The target was a transposase IS116/IS110/IS902 C-terminal domain-containing protein from Hyphomicrobiales.

Target sequence: MARLSQVTGDLTVQKQRRSAAADAETIASLDEVIIVFKRQSRRLEGEIASLIDDDPLWACLDQAFRSLKGVASRTVARLIAELPEIGVLSNKAIAKLAGLAPIANDSGKRSGRRPVRGGRAGPRSILFLIARGVARYDPHFGAFHQRLQAAGKEKMVIRIALARKLLVVLNAKARDARKEFGNAT

Starting minibinder sequence: DDDDERRVNKIVFFLRSKAIEKILAESGGDDDDDEIIERIREASEEVDEAVENGSLFEMLIRFLQ

Predicted starting complex, target first:
């Protein structure tokens, strides 16, 4: 890390010297040095990218969510990126972040400071997608879905209820996975 | 490409997770949930902007320094 900061700073210095240089011999010499620093910068950036690709916390959460039926690995990856608070916050707080909580109306005092919004649009959409898949292939979620349909609930009410039920399950799975990760590290 | 998307997702996850850890450590337990949630949203929007303007990797490098 200190190495990349040093290389990047050195490259900036050499580019400034090049732009100020007047003679062709000096410019040519600086161009050779700039090429070396650019190559080193790209190499170090690749090393950082590889470190991110092998992030063990990500792998821990990804593994924890592999048990979800009817959900593609790409969709799990989007969930983890869009809702990194999973397993960290309470069920109530994470539902607010995901746009699945009722609009807060009891306080009134914060309405003047609070923007008009529900929550992040991305996490809610991903949770709706996952909940639809899980409801098709998981008997417990399927039975819950059928019960709401039999009760005559509106389609959007059912979507939200399924997503909330899913979120509680995912939050618990992630919390357990994070505890195991912390114990192993 | 799937490899590029996966890497972007992992960087986003890393940066957001670090921001959340910092916000919770600074709260001290006195802040209400709505205030903590607002701070988390603001930090996540900064990461989202970096994705949109192509500066996500630069943001990661600055954080790791």
């Amino acid at each position: 890390m200190a190495r990349l900061s040093q290389v990047t700073g050195d490259l900036t210095v050499q580019k400034q010297r090049r732009s100020a240089a007047a003679d062709a011999e000096t410019i040519a010499s600086l161009d050779e040095v700039i090429i070396v620093f650019k190559r080193q910068s790209r190499r170090l950036e690749g090393e950082i990218a590889s470190l991110i690709d092998d992030d063990p916390l990500w792998a821990c959460l990804d593994q924890a969510f592999r048990s979800l039926k009817g959900v593609a690995s790409r969709t799990v990856a989007r969930l983890i990126a869009e809702l990194p608070e999973i397993g960290v916050l309470s069920n109530k707080a994470i539902a607010k972040l995901a746009g699945l909580a009722p609009i807060a109306n009891d306080s009134g005092k914060r309405s003047g400071r609070r923007p008009v919004r529900g929550g992040r649009a991305g996490p809610r959409s991903i949770l709706f997608l996952i909940a639809r898949g899980v409801a098709r292939y998981d008997p417990h979620f399927g039975a819950f879905h059928q019960r709401l349909q039999a009760a005559g609930k509106e389609k959007m009410v059912i979507r939200i209820a399924l997503a909330r039920k899913l979120l509680v399950v995912l939050n618990a799975k992630a919390r357990d996975a994070r505890k195991e990760f912390g114990n192993a590290t | 490409d799937d490899d590029d998307e996966r890497r972007v997702n992992k960087i986003v996850f890393f940066l957001r997770s670090k921001a959340i850890e910092k916000i919770l450590a600074e709260s001290g337990g006195d802040d209400d949930d709505d205030e903590i949630i607002e701070r988390i949203r603001e930090a996540s929007e900064e990461v989202d902007e970096a994705v949109e303007n192509g500066s996500l990797f630069e943001m990661l490098i600055r954080f790791l320094q």

Every structure and outcome described here was computed, and none was confirmed by experiment.

## Variant 1: V8T

V8T, in the binder's first helix, left predicted binding essentially unchanged. Neither valine nor the similarly shaped but polar threonine made steady contact with the target. The starting design remained the parent sequence.

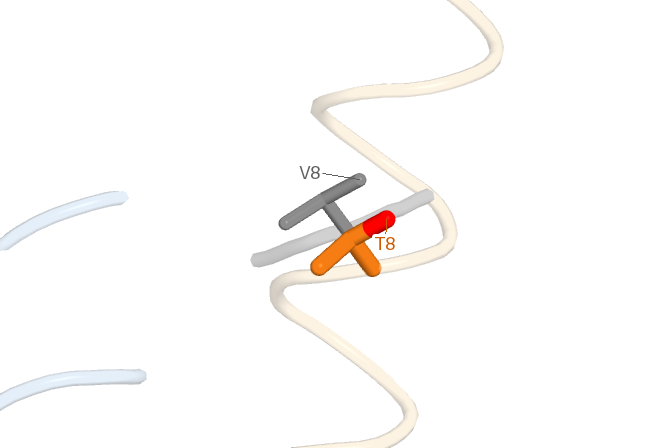
V8T has no target residue near enough to draw; close-ups show old side chains in gray, new ones in orange and target residues in blue. The close-ups each come from a single predicted structure, whose polar contacts are dashed; a bond that most other predictions lack is treated as absent in the text.

## Variant 2: N9L

With N9L, predicted binding was stronger. The asparagine in helix 1 had packed against target W58 and A81; leucine kept these contacts and also reached A77 and R78. A nonpolar side chain probably suited this largely hydrophobic patch better than an amide. Binder E5 also gained a salt bridge to target R78. This variant became the parent sequence.

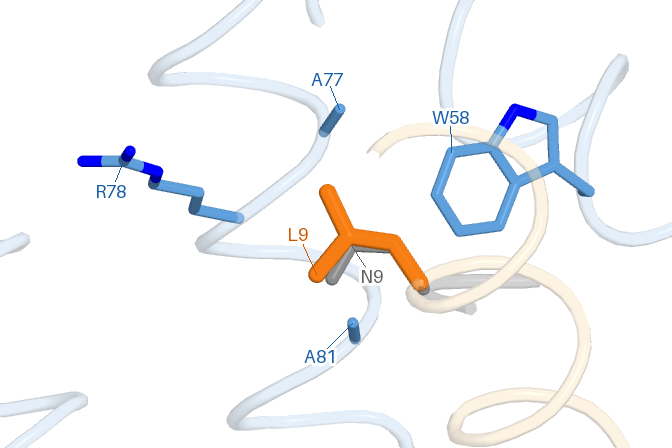
N9L with target W58, A77, R78 and A81.

## Variant 3: K10R + I20Y + I61E

K10R + I20Y + I61E ranked about level with the parent sequence. In helix 1, arginine preserved the lysine's contacts with target I52, W58 and D53. Tyrosine retained the isoleucine's packing on target P84 and E85, reached V88, and hydrogen-bonded to R178 and the P84 backbone. In helix 3, glutamate lost the isoleucine's faint contacts. The pose shifted, and gains may have offset losses. None of the substitutions was kept.

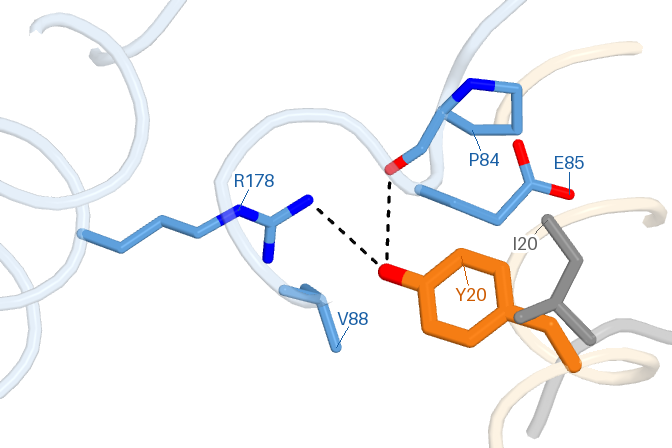
I20Y with target P84, E85, V88 and R178.

## Variant 4: E5K + K10D + V12Y

The combination E5K + K10D + V12Y ranked far lower and was dropped. No reliable pose emerged, so only the old contacts offered clues. Binder E5 had paired with target R74 and R78, which would be expected to repel lysine. K10D put a negative charge near target D53, and V12Y added bulk beside target A81. Any of these could have contributed.

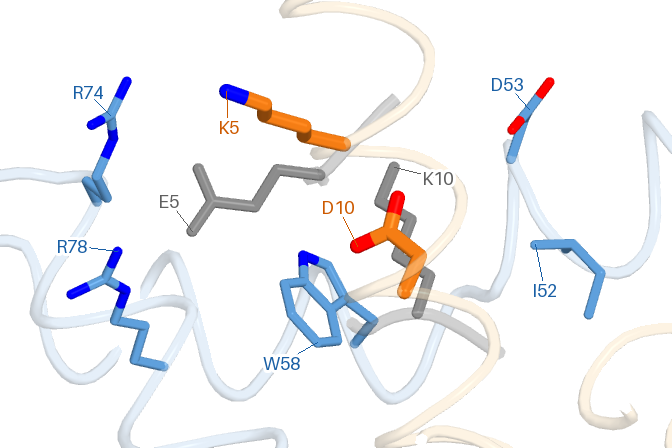
K10D and E5K, overlaid on the earlier pose, with target I52, D53, W58, R74 and R78.

## Variant 5: K10Y + F57I + L64I

Predicted binding was much weaker with K10Y + F57I + L64I, and the parent sequence stayed. Tyrosine still packed on target I52 and W58, but hydrogen-bonded to W58 instead of the D53 backbone. In helix 3, position 57 only grazed the target before and after, while position 64 lost its packing on target I48 and L51. The effects could not be separated.

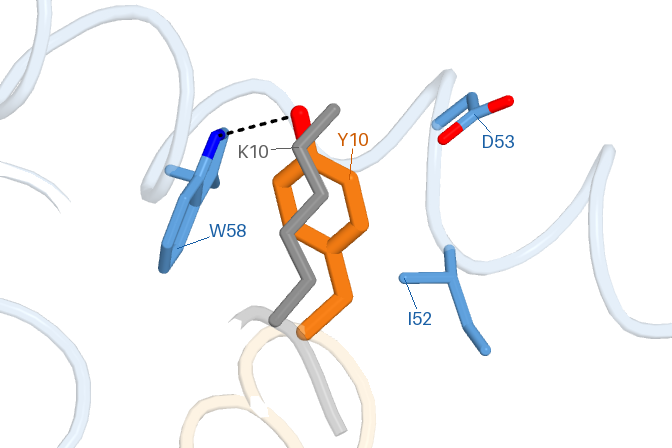
K10Y with target I52, D53 and W58.

## Variant 6: L64D

L64D greatly reduced predicted binding and was discarded. Leucine had rested against target I48 and L51, whereas aspartate touched only target M1. A short, charged side chain was probably a poor partner for that hydrophobic surface.

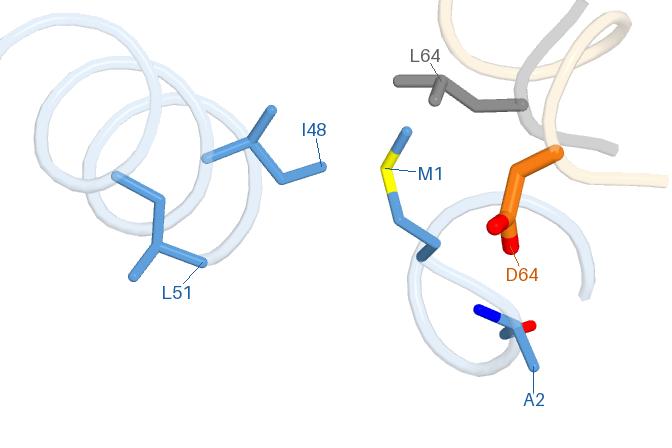
L64D with target M1, A2, I48 and L51.

## Variant 7: K10R

On its own, K10R ranked worse than the parent sequence and was not kept. Arginine maintained the hydrogen bond to the target D53 backbone and the packing on W58, but no longer packed on I52. Positive charge alone was evidently not enough to replace lysine, so side-chain shape may also have mattered.

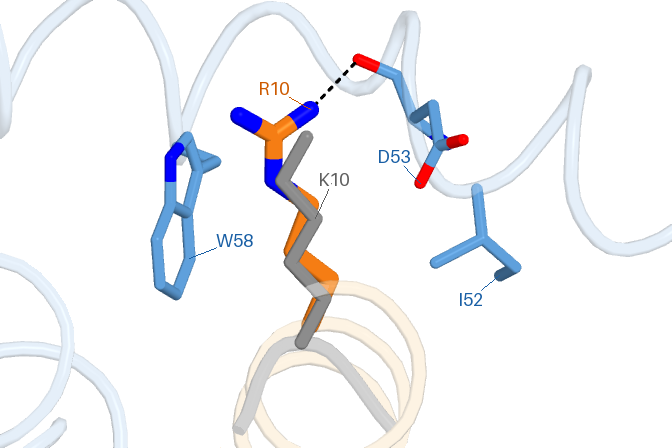
K10R with target I52, D53 and W58.

## Variant 8: L64G

L64G ranked far lower, leaving the parent sequence in place. Removing the side chain ended the packing on target I48 and L51, and binder E5 lost its salt bridge to target R78. Since glycine failed without introducing a charge, the loss of nonpolar bulk was a plausible cause, although glycine also tends to destabilize helices.

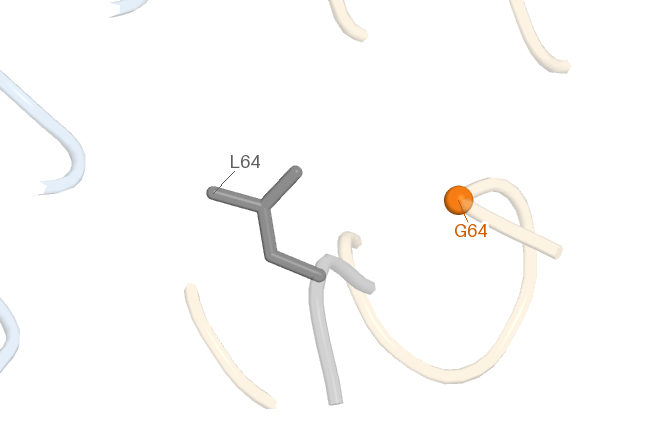
L64G, with the old binder overlaid on the new pose and no target residue near enough to draw.

## Variant 9: L60N

Predicted binding became much weaker with L60N, which was rejected. The helix 3 leucine had packed on target I52, while asparagine made no lasting contact. Binder R7 and K10 also lost their polar links to target D53, suggesting that the leucine helped seat helix 1 as well.

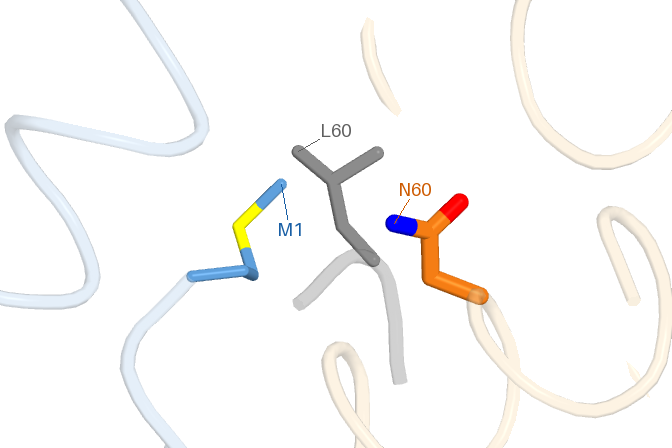
L60N with target M1, the old binder overlaid on the new pose.

## Variant 10: E5D + I37W + L64I

E5D + I37W + L64I ranked far worse and was set aside. The shorter aspartate paired with target R74 but no longer with R78. In helix 2, the bulky tryptophan packed on target L97 in place of A93 and K96. Isoleucine at position 64 held target L51 but lost I48. Each substitution gave up a contact, so none could be singled out.

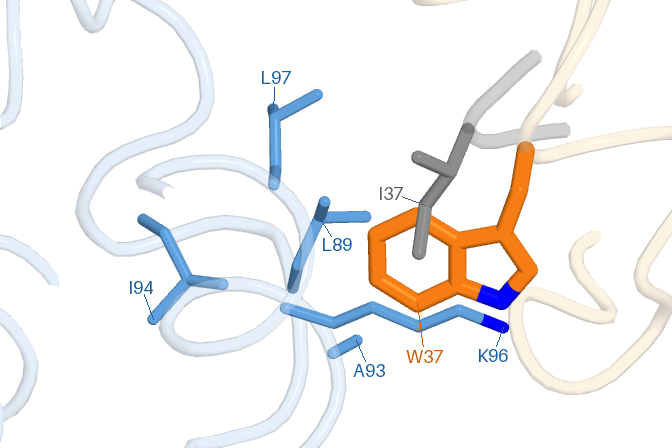
I37W with target L89, A93, I94, K96 and L97.

## Variant 11: K10L

K10L sharply reduced predicted binding and was not carried forward. Leucine packed on target D53 and W58, but lost I52 and could not supply a side-chain hydrogen bond to the D53 backbone. Binder L60 also came away from target I52. Lysine's long carbon chain and polar tip probably both contributed here.

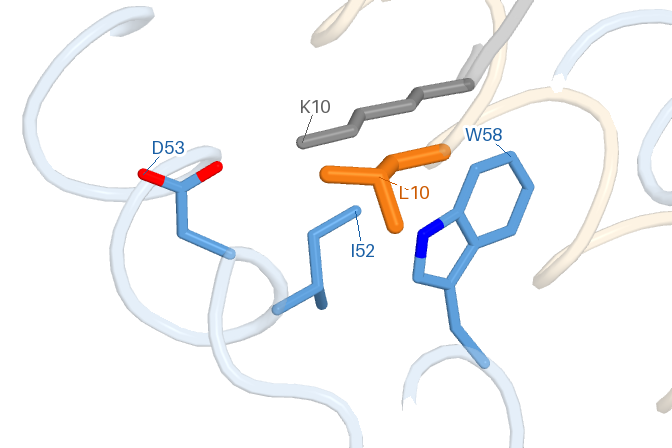
K10L with target I52, D53 and W58.

## Variant 12: V12I

Predicted binding was about the same with V12I. The larger side chain turned a glancing touch on target A81 into packing, but this brought no clear benefit, and the parent sequence kept its valine.

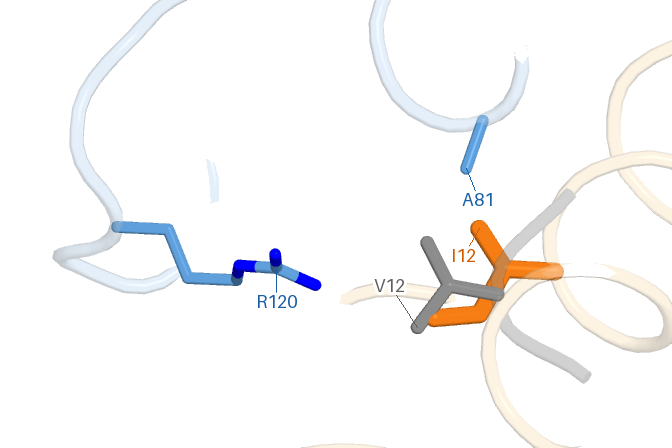
V12I with target A81 and R120.

## Variant 13: E5K + F13M + R41K

E5K + F13M + R41K ranked far below the parent sequence and was dropped. The complex could not be modelled with confidence. Binder F13 had sat among target L57, W58, L61, I80 and P84, a hydrophobic pocket that flexible methionine might fill less well. R41, in helix 2, had only brushed target K96 and L97. E5K again reversed the charge facing target R74 and R78, making it a suspect, though it was never tested alone.

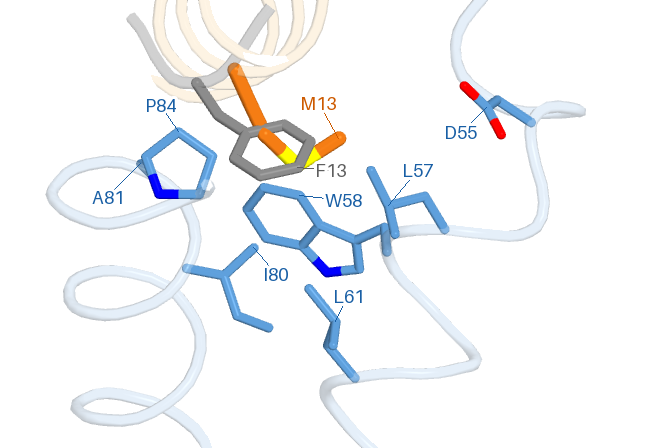
F13M with target D55, L57, W58, L61, I80, A81 and P84.

## Variant 14: F14I

Predicted binding was weaker with F14I, so phenylalanine stayed. Both side chains packed on target I52 from helix 1, and the contacts did not explain the decline. The aromatic ring may simply have covered that surface better.

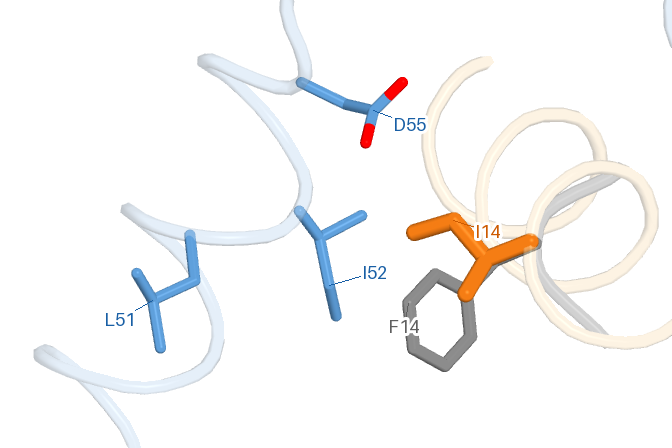
F14I with target L51, I52 and D55.

## Variant 15: I20Y + I37V + V51I

I20Y + I37V + V51I improved predicted binding. Tyrosine kept the packing on target P84 and E85, extended it to V88 and hydrogen-bonded to R178. In helix 2, valine at position 37 retained target A93 and K96 and added L97, while position 51 had no steady target contact in either form. Binder D33 also gained a hydrogen bond to target S90. The tyrosine's ring and hydroxyl offered a plausible explanation, but no variant isolated it. All three substitutions entered the parent sequence.

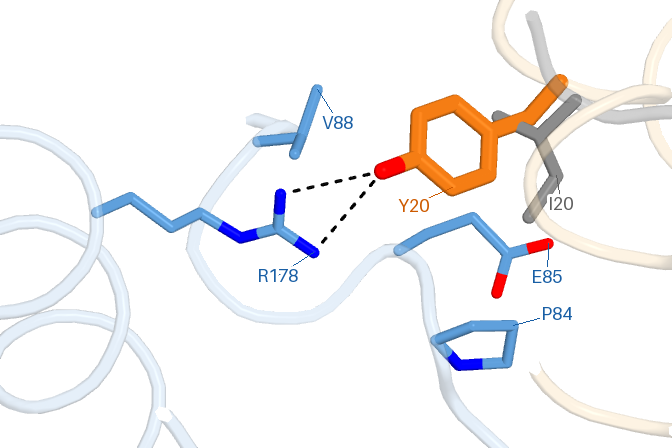
I20Y with target P84, E85, V88 and R178.

## Variant 16: K10R + D33E + I61E

K10R + D33E + I61E ranked lower than the new parent sequence and was not kept. Arginine reproduced the lysine's contacts, and glutamate at position 33 preserved those with target S90 and A93. At position 61, glutamate only skimmed target L44, where isoleucine had packed. The pose shifted, and binder V37 lost target K96. K10R had been unfavorable alone, but its share here was uncertain.

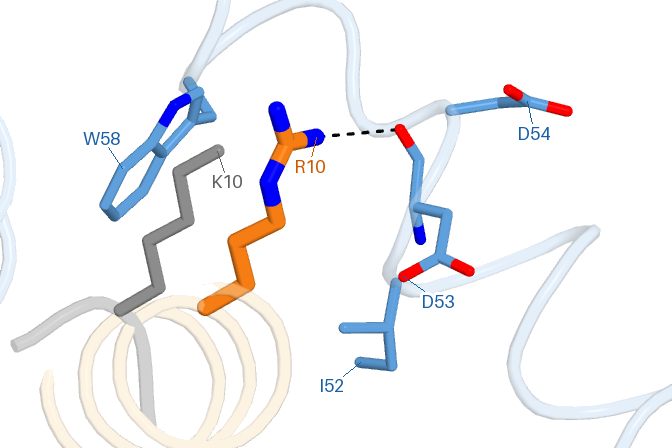
K10R with target I52, D53, D54 and W58.

## Variant 17: V8I + S17T + L64V

V8I + S17T + L64V left predicted binding about unchanged and was not adopted. Position 8 still made no steady target contact, and threonine at position 17 lightly touched target L57 as well as P84. In this parent sequence, binder L64 only grazed target E47, I48 and L51, which may explain why valine, still nonpolar and brushing L51, was tolerated.

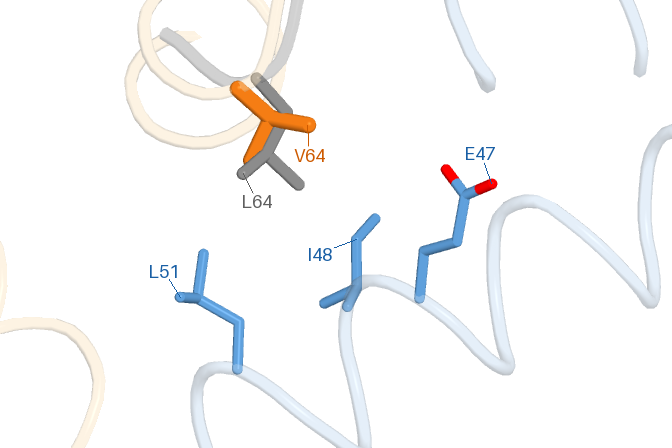
L64V with target E47, I48 and L51.

## What the predictions favor

The best design was variant 15, which carried N9L + I20Y + I37V + V51I and ranked far better than the start.

Final sequence: DDDDERRVLKIVFFLRSKAYEKILAESGGDDDDDEIVERIREASEEVDEAIENGSLFEMLIRFLQ

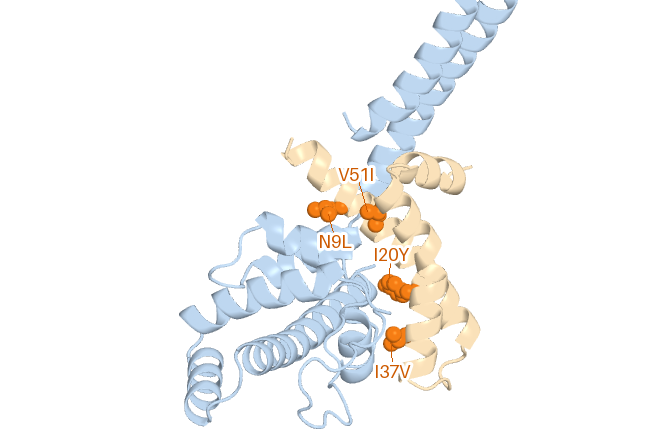
The final complex, with the target in pale blue, the binder in pale orange and side chains that differ from the start as orange spheres.

The predictions favored a hydrophobic center on binder helix 1: leucine at position 9 against target A77, R78 and A81, with phenylalanines retained at 13, in the pocket around target W58, and at 14, against target I52. Lysine was preferred at position 10, where it combined packing with a hydrogen bond to the target D53 backbone. The best design also kept glutamate at 5 opposite target R74.

Tyrosine at binder position 20, reaching target V88 and R178, and valine at 37, against target A93, K96 and L97, were favored as part of a group. Helix 3 did best with nonpolar side chains at 60 and 64, near target I48, L51 and I52. Positions 8 and 12 tolerated conservative changes.

The predictions argued against replacing binder K10 or F14, making L60 polar, or putting aspartate or glycine at 64. Lysine at 5 and tryptophan at 37 also looked unfavorable, though only in combination with other substitutions.